# Reshaping a nanobody against a DUF6292 domain protein

The target is a DUF6292 domain-containing protein from Amycolatopsis.

Target sequence: MDIDDSTPQWRRLCHYVSEVAVAVGVGPEACCCSPDTRANAYIAVEHRIPRYAERDVALLWDEENGWAVAVETGCGEDLLVLHYLDGEITPAPDVVADFLDSVVLSTPAATPHPIG

Starting nanobody, numbered sequentially along the chain: QVQLQESGGGLVMTGGSLRLSCAVSGRIFSRDTIAWFRQAPGKEREFVSGMSWSDGSTYSADSVKDRFTISRDKTKNTVYLQMNSLKPEDTAVYYCAALTLIGGRIIYDPEFYLYWGQGTQVTVSS

Co-folded model of the target and the binder:
């Protein structure tokens, strides 16, 4: 779906993203919605993932894939996606909050590294 | 959330060729990177060659860029590593690995690859 920033659909998406932001404990200043060719959104969260403890964590959303948890790689603007939320593209905000918590708690400390 | 299975390893003479396959199953995203790594005995894993799933762009390590080619068959969800002019120093366990990256660069550091295959042994004899 192409969304430009002047449509009611765009405003509904931005409101939804702000509700998710509240559910994960951050304000609207942590959110960014983009109306590019494909709608997408970003929420900077305060959670930390033990394996990547020094890296900033974000929730990402796009209209094809729904929500994901990601970490900053420290190089440019690259974001490493750790896990996508299965199911609905726009689930209730508390479902997204629970997903974030589960990724934080269940992300393995060890990399998926082959034993050398 | 992908699963990776390598095949095609074996014993080959110096100067020979081998083609490794990496079958990819599960959910594949356009932003996925599929890469080959290798680990020789007593050494750390090193990047060999990688490919962005969306546009097919590739990068190879300098030590192999003239001899190894990464490719894919999207209809079979398979990534290949064609290895030509093999040398004894190419002897290693070869791993297929994957990550999803917003930004599109090929990442060389194995710590960022979240999904790994079991590995396939390549042995190059003199």
């Amino acid at each position: 779906m192409d969304i430009d920033d002047s449509t009611p659909q765009w405003r509904r998406l931005c409101h939804y993203v702000s509700e998710v932001a509240v559910a994960v404990g951050v304000g609207p200043e942590a959110c960014c919605c983009s109306p590019d060719t494909r709608a997408n959104a970003y929420i900077a969260v305060e959670h930390r993932i033990p394996r990547y403890a020094e890296r900033d964590v974000a929730l990402l959303w796009d209209e094809e894939n729904g929500w994901a948890v990601a970490v900053e790689t420290g190089c440019g603007e690259d974001l490493l996606v750790l896990h996508y939320l299965d199911g609905e593209i726009t689930p209730a905000p508390d479902v997204v909050a629970d997903f974030l918590d589960s990724v934080v708690l269940s992300t393995p400390a060890a990399t998926p590294h082959p034993i050398g | 959330q992908v699963q990776l299975q390598e095949s095609g390893g074996g014993l080959v003479m110096t100067g020979g060729s081998l083609r490794l396959s990496c079958a990819v199953s599960g959910r594949i995203f356009s932003r996925d990177t599929i890469a080959w790594f290798r680990q020789a005995p007593g050494k750390e894993r090193e990047f060999v060659s990688g490919m962005s799933w969306s546009d097919g762009s590739t990068y190879s390590a300098d030590s192999v860029k003239d001899r190894f080619t990464i490719s894919r068959d999207k209809t079979k969800n398979t990534v290949y590593l064609q290895m030509n002019s093999l040398k004894p120093e190419d002897t290693a366990v070869y791993y297929c690995a994957a990550l999803t990256l917003i930004g599109g660069r090929i990442i060389y550091d194995p710590e960022f690859y979240l999904y790994w295959g079991q590995g396939t042994q390549v042995t190059v004899s003199s």

Every structure and binding outcome here comes from computation, not from measurement.

## CDR3 beside the target's T73, C75 and D78

The first mutant is I107->Y, in the binder's CDR3, where the isoleucine only grazes the target's D78. This substitution is predicted to be highly beneficial for binding. The tyrosine lies against the target's T73, C75 and D78 and hydrogen bonds to T73 and D78. Further along the loop, the binder's Y113 and L114 pick up contacts with the target's R51 and Y52, while L101 and W116 each give up some packing. A ring tipped with a hydroxyl likely suits this polar patch because it both covers the surface and bonds to it. Y107 joins the parent sequence, the best design so far, on which each new mutant is built.

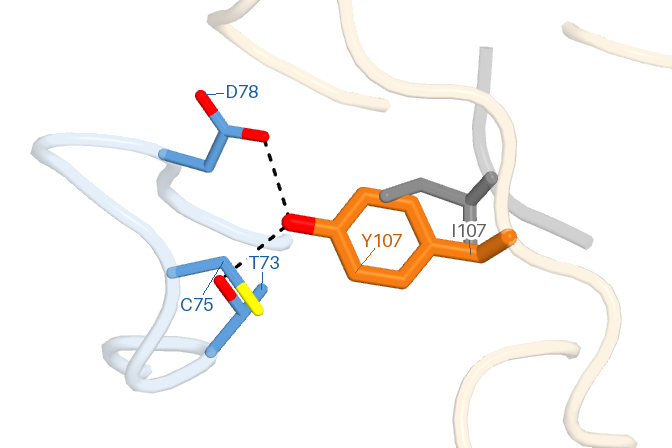
I107->Y beside the target's T73, C75 and D78, with the old side chain in gray, the new one in orange and target residues in blue. Only one of the repeated predictions is pictured each time, with dashes for its possible hydrogen bonds; the text goes by what most predictions agree on, which may be fewer bonds.

Next comes R105->H. The binder's arginine rests against the target's C75 and D78, with a hydrogen bond to the C75 backbone and a salt bridge to D78. With histidine, the modelled association is on par with the parent sequence, so arginine stays. H105 touches the same residues and hydrogen bonds to D78, and the binder's R31 gains a salt bridge to the target's D62. The salt bridge at position 105 appears dispensable.

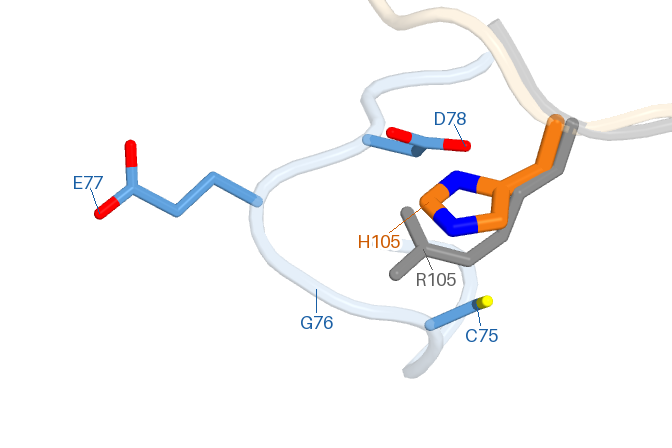
R105->H next to the target's C75, G76, E77 and D78.

## The edge of CDR1

S30->K replaces a binder serine that has no consistent contact with the target. Predicted binding holds steady, and the substitution is not kept. The lysine ends up near the target's R38, another positive charge, so it offers no evident attraction, though it carries no clear cost either.

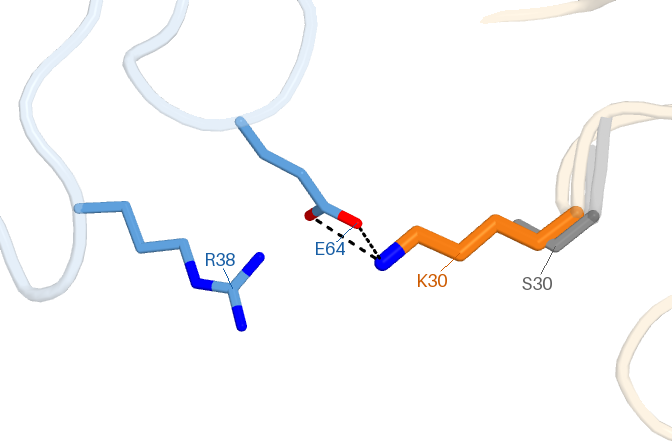
S30->K with the target's R38 and E64.

## The middle of CDR3

Y107->L removes the binder tyrosine that hydrogen bonds to the target's T73 and D78 and covers C75. The model has this mutant binding worse, so tyrosine remains. Leucine just brushes T73, and the binder's R105 loses its bond to the C75 backbone. Extra packing between the binder's L101 and the target's L79 and L80 does not compensate. Like the original isoleucine, leucine has no polar tip, which suggests that hydrophobic bulk alone is not enough here.

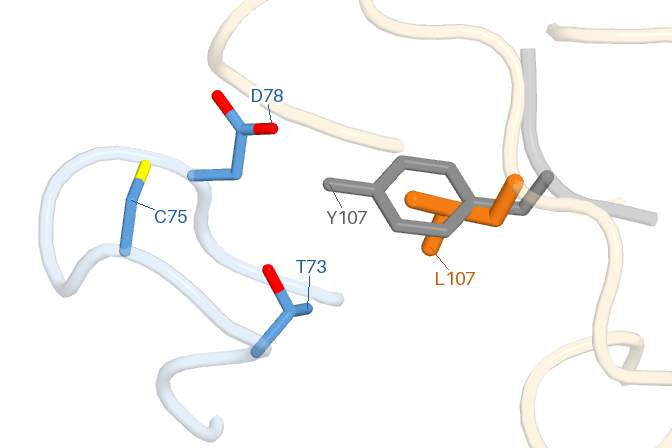
Y107->L beside the target's T73, C75 and D78.

The next mutant combines L99->Y, G104->S and R105->T. In the binder, L99 lightly touches the target's L80, G104 skims D78, and R105 holds C75 and D78. Together, the substitutions probably improve binding, according to the prediction, and all of them enter the parent sequence.

Y99 now sits firmly against L80, while S104 is as marginal as the glycine was. T105 keeps contact with C75 and hydrogen bonds to D78, giving up the salt bridge and the bond to the C75 backbone. Better coverage of a hydrophobic strand residue is a plausible source of the gain, but the credit cannot be assigned to any single substitution.

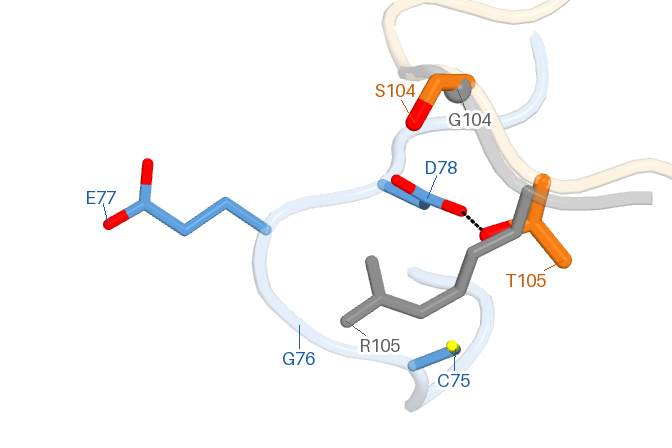
R105->T and G104->S near the target's C75, G76, E77 and D78.

Y107->Q changes the binder residue that leans on the target's T73 and hydrogen bonds to T73 and D78. This is predicted to be severely detrimental, and it is dropped. The model cannot place the mutant on the target with confidence, so there are no new contacts to read. Glutamine can form hydrogen bonds, but it is shorter and more flexible than tyrosine. Taken with isoleucine and leucine, this suggests that the site rewards a rigid ring and a polar tip together.

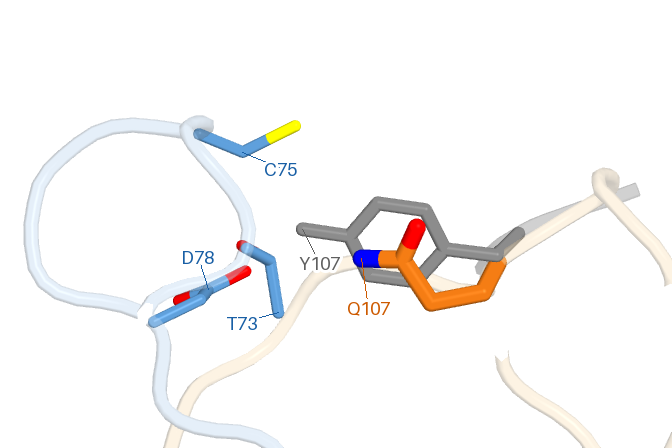
Y107->Q with the target's T73, C75 and D78.

## CDR3 along the target's strand and nearby loops

L101->F, F112->L and Y115->D come as a set. The binder's L101 lies against the target's D78, F112 spreads across R55, T73 and L80, and Y115 hydrogen bonds to the backbone of L82. The computed association is strongly disfavored relative to the parent sequence, which stays as it is. No reliable binding arrangement emerges. Shrinking F112 could leave a gap, aspartate may not reach Y115's partner, and a ring at 101 could crowd the loop, but this mutant cannot separate those possibilities.

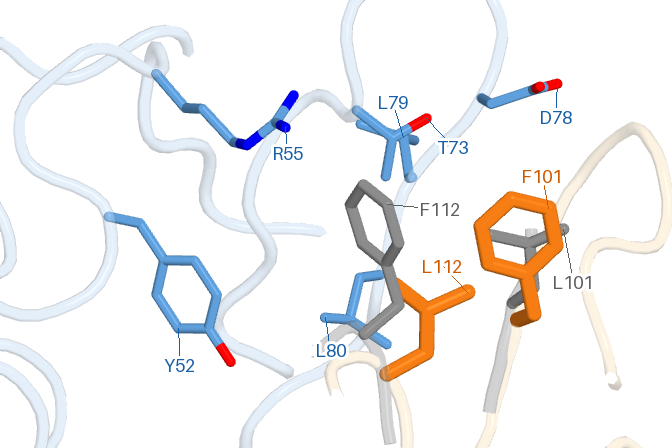
L101->F and F112->L among the target's Y52, R55, T73, D78, L79 and L80.

P110->V swaps a CDR3 proline that makes only glancing contact with the target's R51. Modelled binding is essentially unchanged, and proline stays. Valine finds the target's P112 instead, a small hydrophobic contact that seems too peripheral to matter.

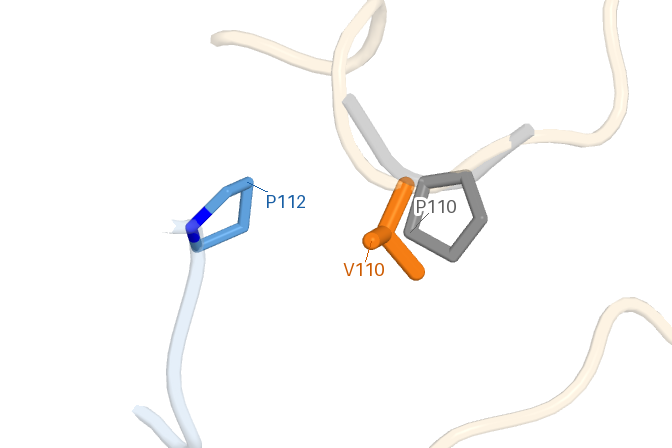
P110->V next to the target's P112.

L114->F enlarges a binder residue that nestles against the target's Y52 and L82. The prediction is that it makes the nanobody bind better, and F114 is carried forward. The ring keeps Y52 and L82 and extends to the target's R51, H83 and T107, although the backbone of the binder's E111 loses a hydrogen bond to R51. There seems to be room here that leucine leaves empty and a broad aromatic side chain can fill.

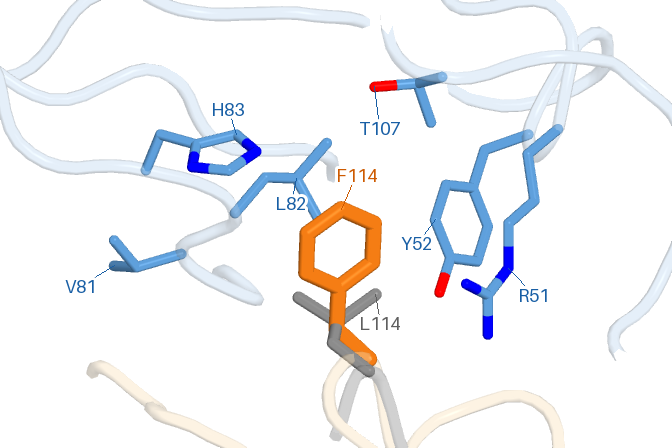
L114->F amid the target's R51, Y52, V81, L82, H83 and T107.

## CDR1 at the target's Y84, with accompanying CDR3 positions

Now R27->L and F29->Y in CDR1 are joined by G103->I in CDR3. The binder's R27 and F29 both rest on the target's Y84, R27 also forms a salt bridge with D86, and G103 sits at the fringe of D78. The combination is expected to impair binding badly, and it is discarded. The model finds no trustworthy placement for this mutant. Leucine cannot make the salt bridge, and a branched residue in place of glycine may strain the CDR3 loop, but neither these effects nor the added hydroxyl at 29 is tested alone.

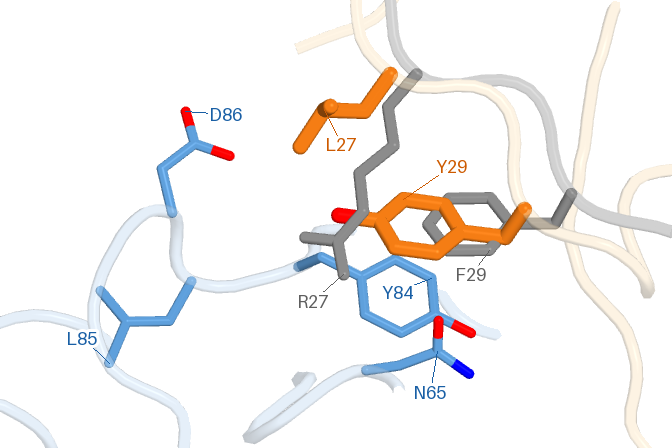
F29->Y and R27->L near the target's N65, Y84, L85 and D86.

Another mutant carries F29->I, R31->S and T105->K. Beforehand, the binder's F29 contacts the target's Y84, R31 lies close to the similarly charged R38, and T105 touches C75 and hydrogen bonds to D78. This set is predicted to be detrimental, so the parent sequence stands.

I29 still meets Y84, and S31 has no regular partner. K105 still touches C75, but it bonds to D78 through its backbone and makes no salt bridge. Removing a positive charge near R38 and adding one near D78 sounds attractive, yet the set as a whole loses ground. The contacts do not show which substitution is responsible.

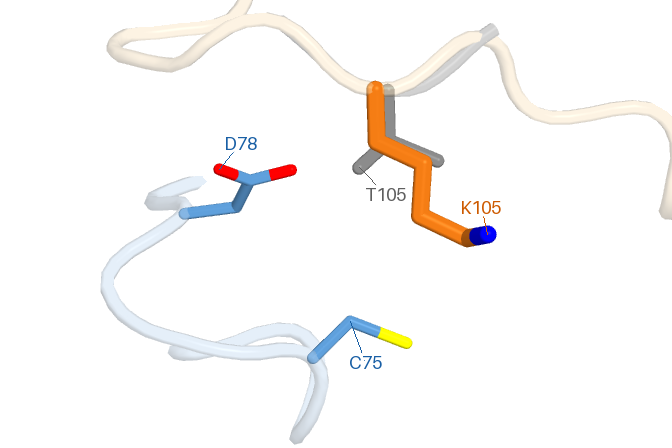
T105->K beside the target's C75 and D78.

## The backbone pairing at the target's V81

T100->F alters a CDR3 residue that lies against the target's V81 and pairs with it backbone to backbone. The predicted association is less favorable than for the parent sequence, and threonine is retained. F100 preserves the V81 contacts and reaches the target's Y84, while the binder's E111 gains packing with Y52, so the contacts alone do not explain the decline. One possibility is that threonine, with its branch close to the backbone, better supports the extended shape needed for pairing with a strand.

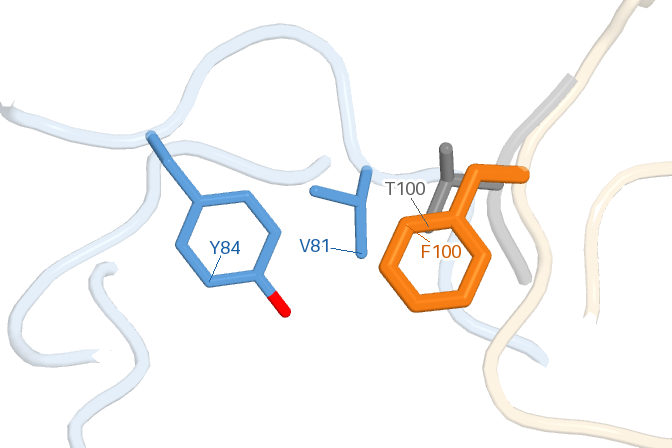
T100->F against the target's V81 and Y84.

## Side chains around the rim

S30->K is tried again on the updated parent sequence, where the binder's serine still has no lasting target contact. Computed binding stays level, and serine remains. This time the lysine has no persistent neighbor on the target at all, consistent with a position outside the working interface.

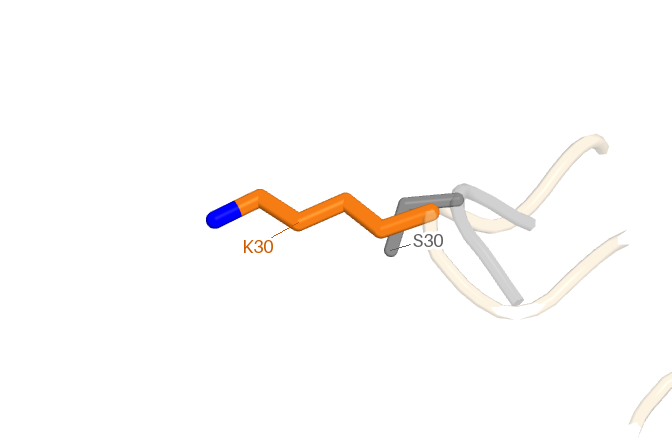
S30->K, with no target residue close enough to be drawn.

P110->Q replaces the CDR3 proline, which by now makes no regular contact with the target. The mutant is predicted to bind no differently and is not adopted. Glutamine only brushes the target's R51. With proline, valine and glutamine all faring alike, this position appears to contribute little.

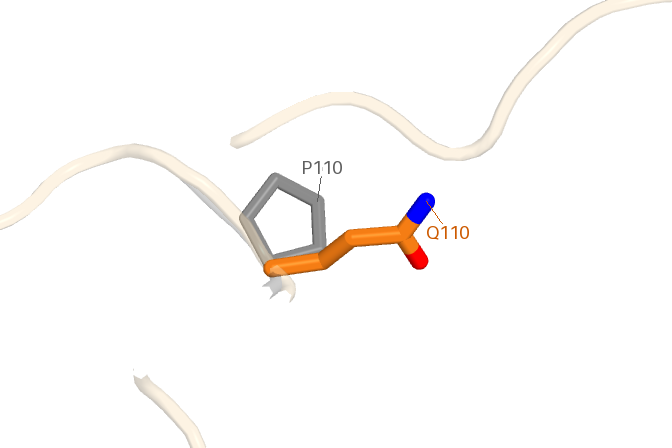
P110->Q, with no target residue near enough to show.

S104->K lengthens a binder side chain that skims the target's D78. In the model it probably makes no difference to binding, so serine stays. The lysine is just as loosely associated with D78 and forms no salt bridge. An opposite charge nearby seems to be of little use unless the geometry brings the charges together.

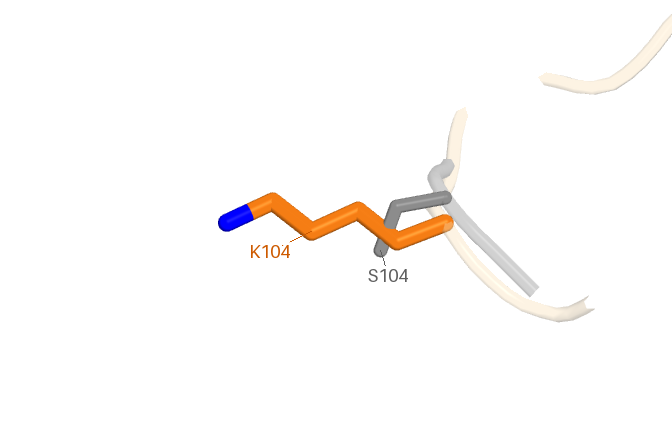
S104->K, with no target residue in drawing range.

F29->L trims the CDR1 ring that rests on the target's Y84. The substitution is predicted to be neutral, and phenylalanine is kept. Leucine contacts Y84 too, suggesting that this spot does not require an aromatic partner.

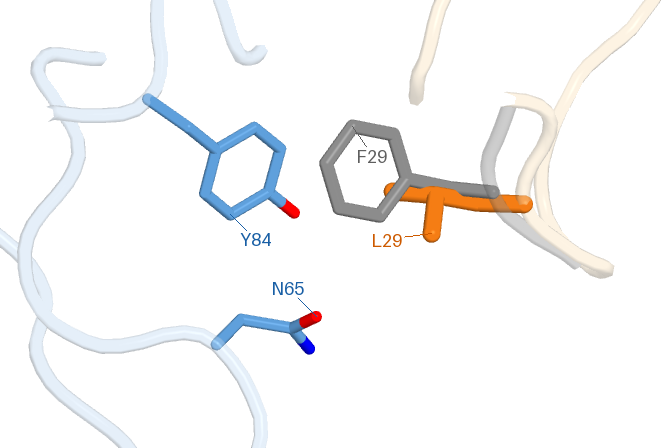
F29->L with the target's N65 and Y84.

## What the target asks of a binder

The best design carries L99->Y, G104->S, R105->T, I107->Y and L114->F, all in CDR3. It is predicted to bind far better than the starting nanobody, with a confidently modelled interface.

Final sequence: QVQLQESGGGLVMTGGSLRLSCAVSGRIFSRDTIAWFRQAPGKEREFVSGMSWSDGSTYSADSVKDRFTISRDKTKNTVYLQMNSLKPEDTAVYYCAAYTLIGSTIYYDPEFYFYWGQGTQVTVSS

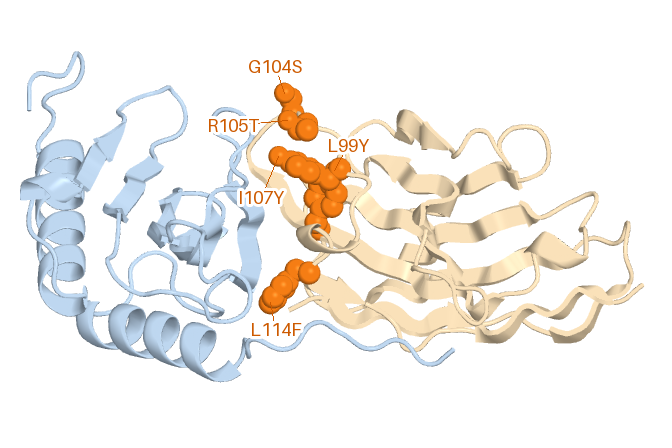
The final complex, with the target in pale blue, the binder in pale orange and the side chains that differ from the start as orange spheres.

The predictions favor a CDR3 that runs along the target's strand, with the binder's T100 and I102 pairing backbone to backbone with V81 and L79. Compact threonine is preferred over phenylalanine at 100. The clearest side-chain preferences are tyrosine at binder position 107, bonding to the target's T73 and D78, and phenylalanine at 114, filling the space among R51, Y52, L82, H83 and T107. The binder's Y99 on the target's L80 and T105 at D78 are favored as part of a set, and position 105 does not appear to need a positive charge.

The predictions argue against aliphatic residues or glutamine at 107. They also advise caution with the binder's R27, L101, G103, F112 and Y115, though these were changed only in combination. Binder position 29 accepts phenylalanine or leucine against the target's Y84, while 30, 104 and 110 tolerate the substitutions tried on their own without any predicted gain.